# Reading a nanobody interface through its variants

The target is an anti-sigma factor antagonist from Nocardiopsaceae: MTSDISIRRENGVAVVTPVGEMDAVTSPALAEALDEVLSEGPEGVVVAFDKVGFCDSRCIGVLVAAFRQARDLGVGLVIAEPQQQVNRLFVIAGIDQVIPIMESVGKAVSSFAEAG

The starting binder is a 119-residue nanobody: QLQLVESGGGLVQPGGSLRLSCEASGFTISGKWMYWYRQAPGKQRELVAFIDLSGFPNYADSVKGRFTISRDNAKNTVYLQMNSLRPEDTAIYYCAKLIIAETRATFYWGKGTPVTVSS

Structure prediction before any mutation:
Amino acid sequence: MTSDISIRRENGVAVVTPVGEMDAVTSPALAEALDEVLSEGPEGVVVAFDKVGFCDSRCIGVLVAAFRQARDLGVGLVIAEPQQQVNRLFVIAGIDQVIPIMESVGKAVSSFAEAG
Amino acid sequence: QLQLVESGGGLVQPGGSLRLSCEASGFTISGKWMYWYRQAPGKQRELVAFIDLSGFPNYADSVKGRFTISRDNAKNTVYLQMNSLRPEDTAIYYCAKLIIAETRATFYWGKGTPVTVSS
């Protein structure tokens, strides 16, 4: 098993795209990647969830911690394009009340670029 | 040049102990996340433990209470102390570092050190 996390930067916005199942085995790599990206001082961070088929409590913990870190740094962080099954978990866990969830990566990136 | 060299593996009886070492070169481990994974024959590689940038350890449930991750910044070395070993702990143990590049984050793996717990 390899951790495969795509990272791209568009207009100063970092787009971090984990792939596959996000659980206790894979979530630490996502946490480290988000920590590193946030330390760079981006205009914003988009966590693209379109390729994530499973997210458990460890995955949620990583997202919440990254959101809090982003807020402490004055950087916006949003989740974009979660698959239906993952989005239902986000709603049940109340994540949609804490972290903005955007319908598309493109709109999320544009929202940060317009603020700049 | 980044390298991770694991050592300390071997054959041990159930209930025994081993201490694995991972000597890093090409970067400084202080302030970095460092990981131990293992892979048993026919299984996928699984997380064993990691230490975050502040030095706080984290463990897989299967090893919690039996294994301890630590580091020695002066020696640029990460350790995995393995106590109360079980046959299920038999695997190749890998030290790892996540490399975060412009377009990808991916693990760099050591060559691994085999651990056999014979019943």

The site includes an acidic helical face (P28 to E36), a strand (I5 to R9) and nearby loops. The nanobody meets the helix with side chains from all three binding loops, or CDRs, while CDR3 also runs along the strand. Numbering is sequential along each chain, not an antibody scheme.

Every structure and every effect on binding here is a computed prediction, not a measurement. Each trial mutates the incumbent, the best design so far, and is compared with it.

## Side chains on the helix and strand

Trial 1. Where I100N and T103R are made, predicted affinity falls steeply. Binder I100 lies against target E32 and E36, and binder T103 pairs its backbone with target I7. The variant has no reliable placement, so losing isoleucine's nonpolar surface is only one possible cause.

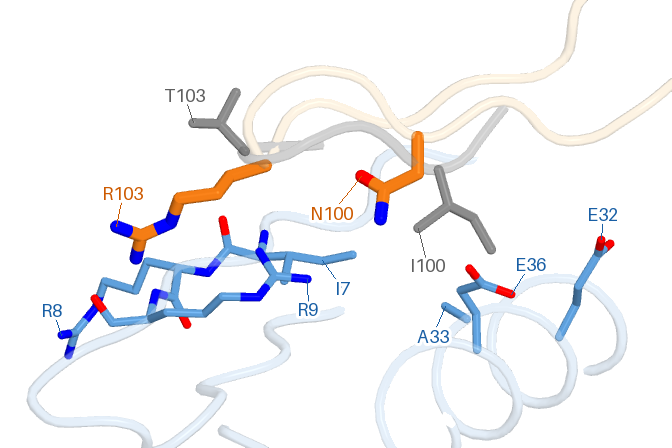
I100N and T103R overlaid on the incumbent's pose near target I7, E32 and E36, with old side chains gray, new ones orange and target residues blue. In every panel, a dashed line is a polar contact in that particular model; a bond that most other predictions lack is treated as absent in the text.

Trial 2. For W33R with R104Y, the binding outlook is likely negative. The pair removes a tryptophan resting on target A31 and E32, and an arginine salt-bridged to target D4. The model cannot place the variant with confidence, and either loss could matter.

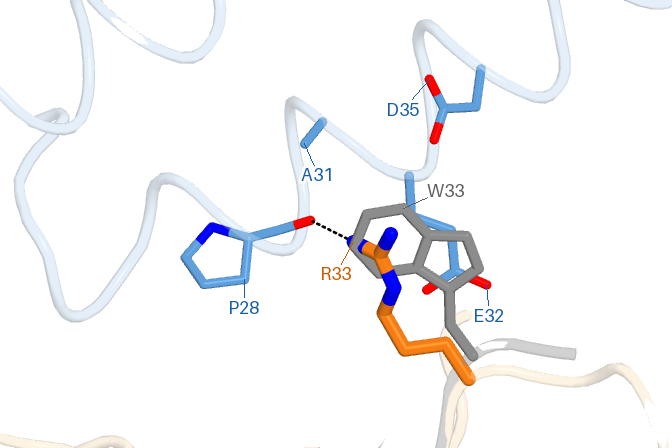
W33R beside target P28, A31, E32 and D35.

Trial 3. Once Y35N and F50Y are in place, the nanobody is predicted to bind more loosely. Both original rings sit against target P28, and binder Y35 also hydrogen-bonds to that proline's backbone and to target E32. Asparagine may be too short to do the same, though the new arrangement is uncertain and F50Y may contribute.

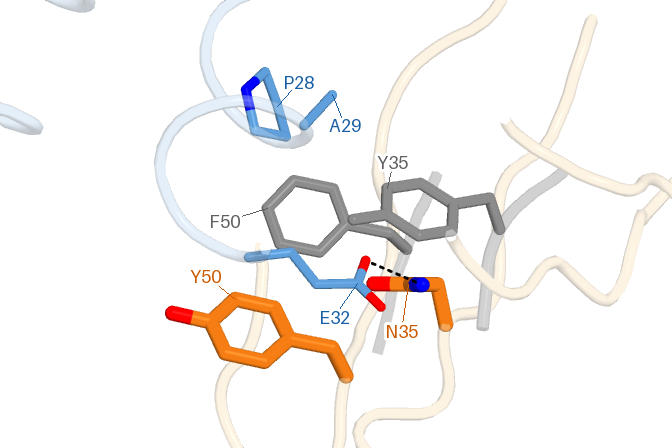
Y35N and F50Y beside target P28, A29 and E32.

Trial 4. Calculations indicate that W33E with R104F strongly disfavors complex formation. Again the tryptophan's packing and the bridge to target D4 are given up, and no dependable pose emerges. A glutamate near target E32 and D35 could add charge repulsion.

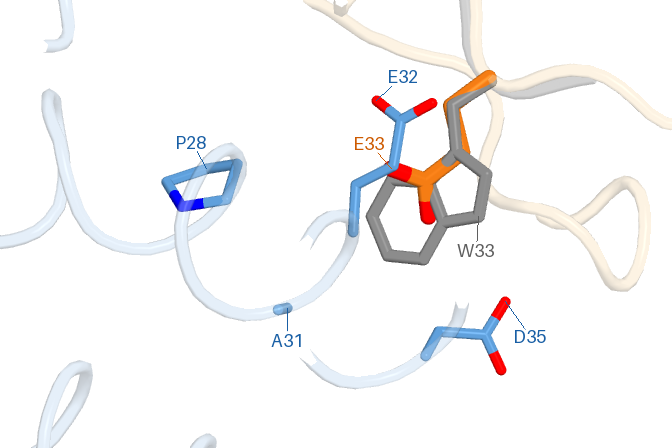
W33E overlaid on the incumbent's pose near target A31, E32 and D35.

Trial 5. With E102Y and F107H, modelled affinity drops. Binder E102 holds target R9 through a backbone hydrogen bond, which tyrosine could in principle keep, while binder F107 covers target S3 and A29. The more polar histidine may suit that patch less well, but the variant's contacts are unresolved.

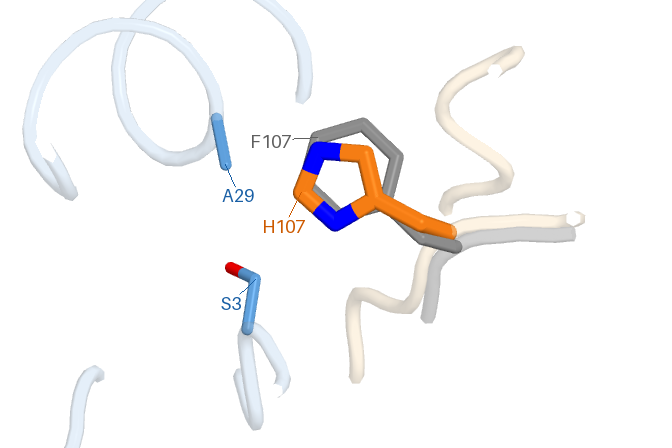
F107H overlaid on the incumbent's pose near target S3 and A29.

Trial 6. The predicted binding outlook for W33K alone is strongly negative. Lysine might seem a natural partner for an acidic helix, yet the model finds no convincing fit. This suggests that target A31 and E32 are better served by tryptophan's broad, flat ring than by a positive charge here.

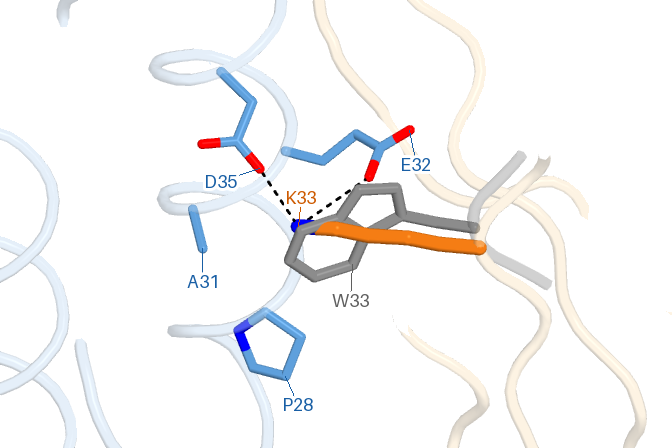
W33K beside target P28, A31, E32 and D35.

## Along CDR3

Trial 7. With R104Q and F107Y installed, the nanobody is expected to bind about as before. Glutamine gives up the bridge to target D4 and only grazes the strand, while tyrosine keeps the contact with target A29. Binder D61 also loses its bridge to target R58, so neither ion pair appears essential. The starting design remains the incumbent.

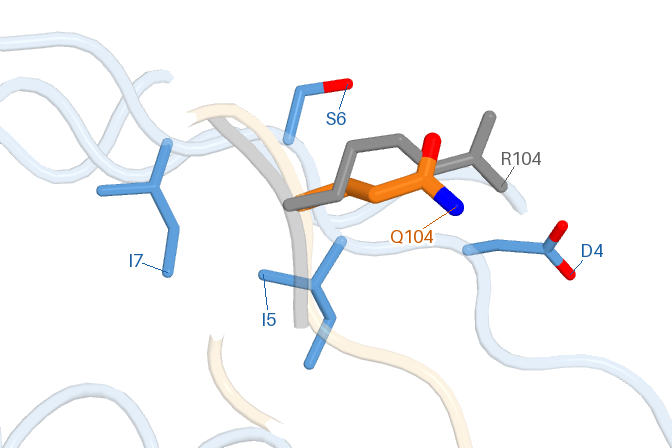
R104Q beside target D4, I5, S6 and I7.

Trial 8. Calculations indicate that L98F disfavors binding. The leucine nestles against target A29 and E32, and the variant cannot be positioned reliably. A larger, rigid ring plausibly crowds a space that fits a branched chain.

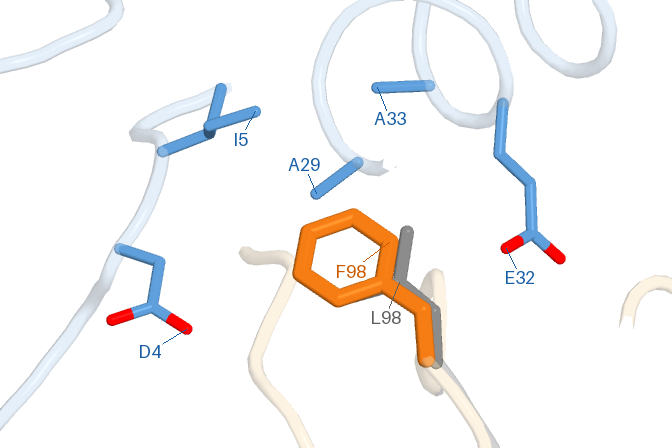
L98F among target I5, A29, E32 and A33.

Trial 9. Where A105Y is made, predicted affinity declines. Binder A105 shares a backbone hydrogen bond with target I5, which requires the chains to lie close. Tyrosine's bulk may push them apart, although there is no trustworthy pose to confirm it.

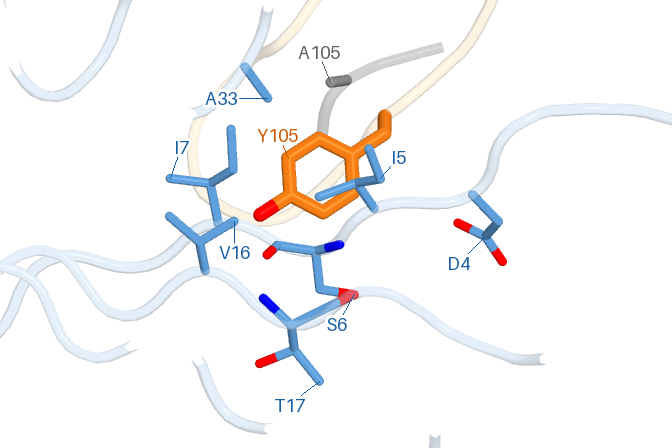
A105Y overlaid on the incumbent's pose near target I5, I7, V16 and A33.

Trial 10. For A101T with E102F, the computed binding outlook is strongly positive. Binder F102 keeps the backbone hydrogen bond to target R9 and now also packs against it, as aromatic rings often do with arginine. Binder T101 brushes target I7, where alanine made no lasting contact. The new packing, or shedding a negative charge near an acidic site, could explain the gain, but neither mutation is tested alone. Both carry forward in the new incumbent.

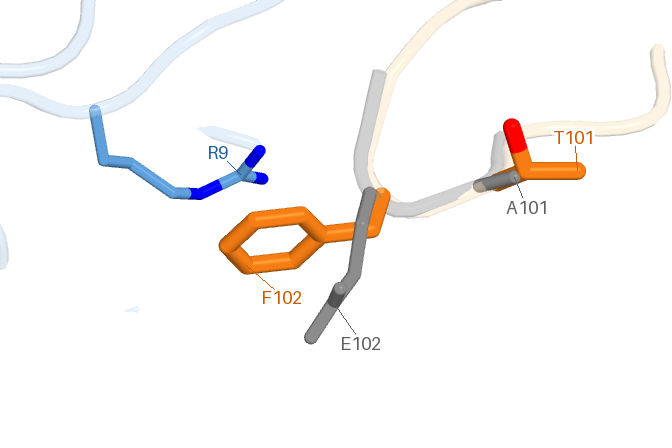
E102F and A101T with target R9.

## CDR1 against the helix

Trial 11. Once W33V is introduced, the nanobody is predicted to bind far more loosely. The incumbent's tryptophan spans target A31, E32 and D35, whereas valine reaches only E32. Binder L53 settles against target D35, apparently without making up the difference. Being hydrophobic does not seem sufficient at position 33; reach probably matters too.

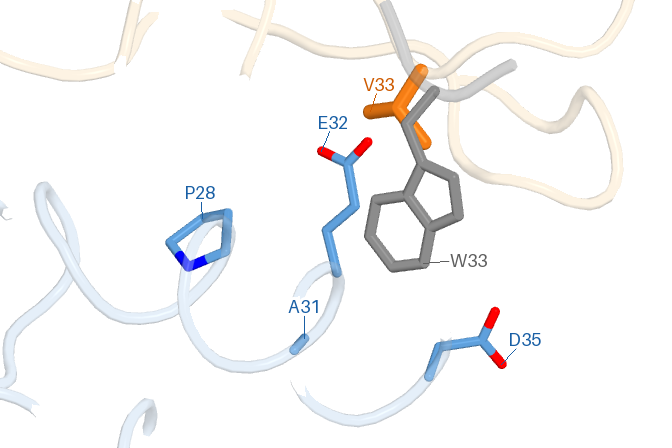
W33V beside target P28, A31, E32 and D35.

## CDR3 and the target's N-terminus

Trial 12. Calculations indicate that R104W with F107Y strongly disfavors the complex. In this incumbent, binder R104 only skims target D4 to I7, and tryptophan is similarly peripheral. Binder Y107 retains target A29 and adds M1. Elsewhere, binder A105 gains packing with target I5, and binder L47 leaves target P28. These shifts do not explain so large a drop. Trial 7 tolerates F107Y, which casts suspicion on R104W, though the background differs.

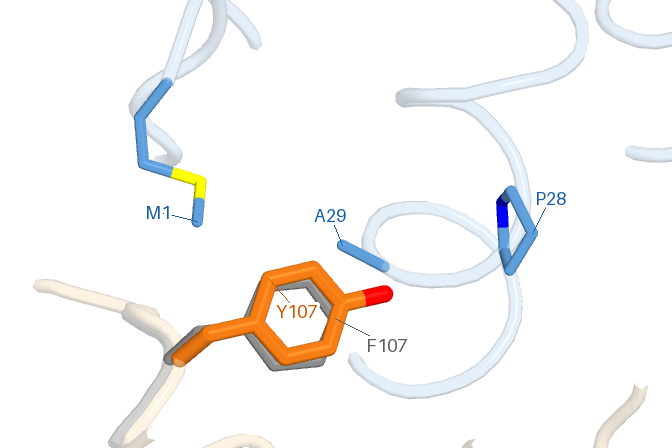
F107Y beside target M1, P28 and A29.

Trial 13. Where R104S and T106F are made, predicted affinity is roughly preserved, and the incumbent stays. Serine touches the strand as lightly as arginine does, and binder position 106 trades a glancing contact with target S3 for one with D4. The shifts at binder A105 and L47 recur, so they alone are unlikely to account for trial 12.

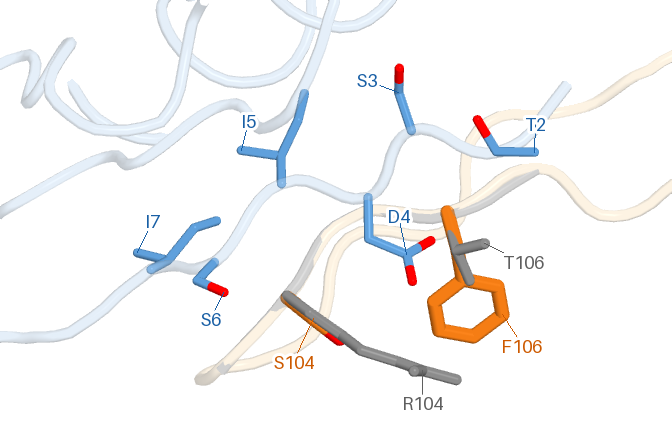
R104S and T106F along target T2 to I7.

Trial 14. For Y59R with R104E, the binding outlook is likely negative. Binder position 59 loses its faint contact with target R58, E104 stays at the strand's fringe, and binder A105 again packs against target I5. The contacts say little, but repulsion is possible at both sites: arginine near target R58, and glutamate near target D4.

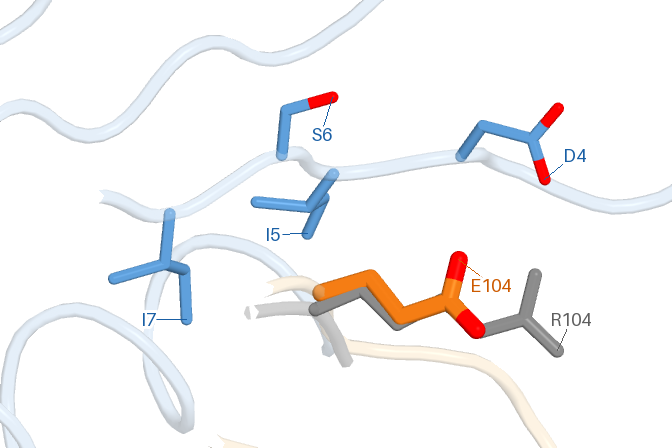
R104E beside target D4, I5, S6 and I7.

## Around target D35 and R9

Trial 15. With W33N and F102S in place, the nanobody is expected to bind much more loosely. Small polar groups replace the rings covering the target helix and R9, and the model settles on no clear pose. Lost packing is a reasonable inference, though its share at each position is unknown.

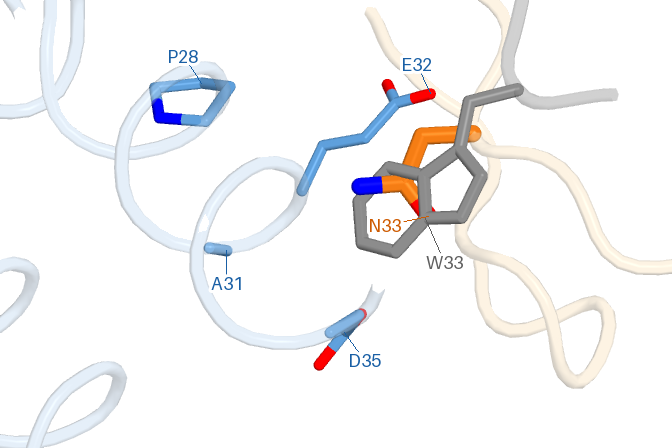
W33N beside target P28, A31, E32 and D35.

Trial 16. Calculations indicate that L53K favors complex formation. In CDR2, leucine hardly reaches target D35, while lysine forms a salt bridge with it. Since this mutation comes alone, the gain belongs to it, probably through that charge pairing. The variant becomes the incumbent.

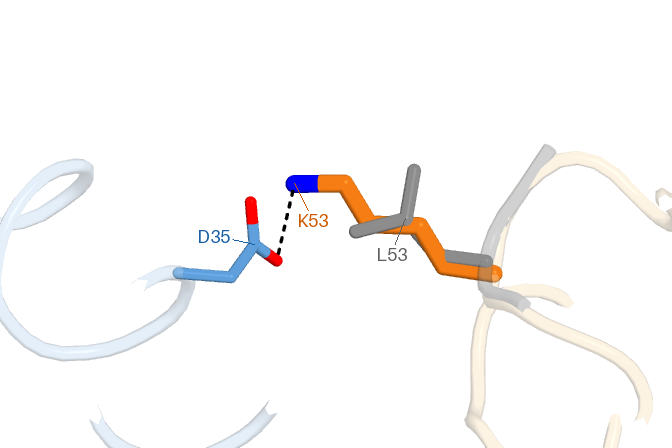
L53K with target D35.

## What this target wants

The best design overall carries L53K, A101T and E102F, and has a confidently modelled interface and far better predicted binding than the start: QLQLVESGGGLVQPGGSLRLSCEASGFTISGKWMYWYRQAPGKQRELVAFIDKSGFPNYADSVKGRFTISRDNAKNTVYLQMNSLRPEDTAIYYCAKLIITFTRATFYWGKGTPVTVSS

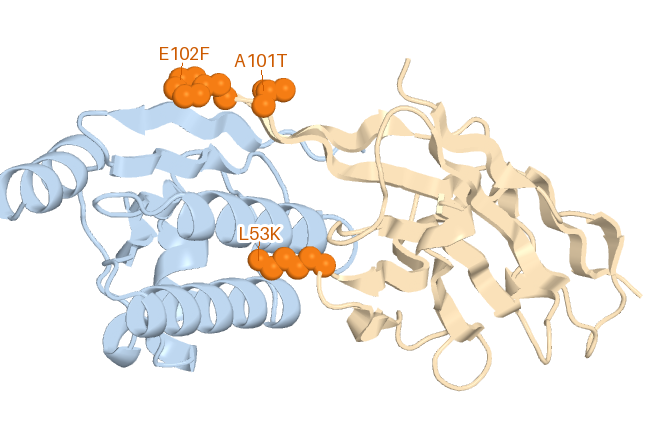
The final complex, with the target pale blue, the binder pale orange and side chains that differ from the start as orange spheres.

On the helix, the predictions favor broad packing with well-placed positive charges. The clearest preference is tryptophan at binder position 33. Binder Y35, L47 and F50 gather around target P28, and binder L98 and I100 supply aliphatic surface around target E32. Binder K53 and K97 pair with target D35 and E32 respectively, although K97, like L47, is never varied.

Along the strand, the favored design pairs the backbones of binder T103 and A105 with target I7 and I5. It sets binder F102, accompanied by T101, against target R9, and covers target A29 with an aromatic ring at binder position 107. Binder R104 bridges to target D4 in the final model, yet variants with glutamine or serine there hold level.

The predictions argue against replacing binder W33 with small or charged residues, and against bulky rings at positions 98 and 105. With less certainty, because the mutations come in pairs, they also discourage asparagine at binder positions 35 and 100, and aromatic or acidic side chains at 104.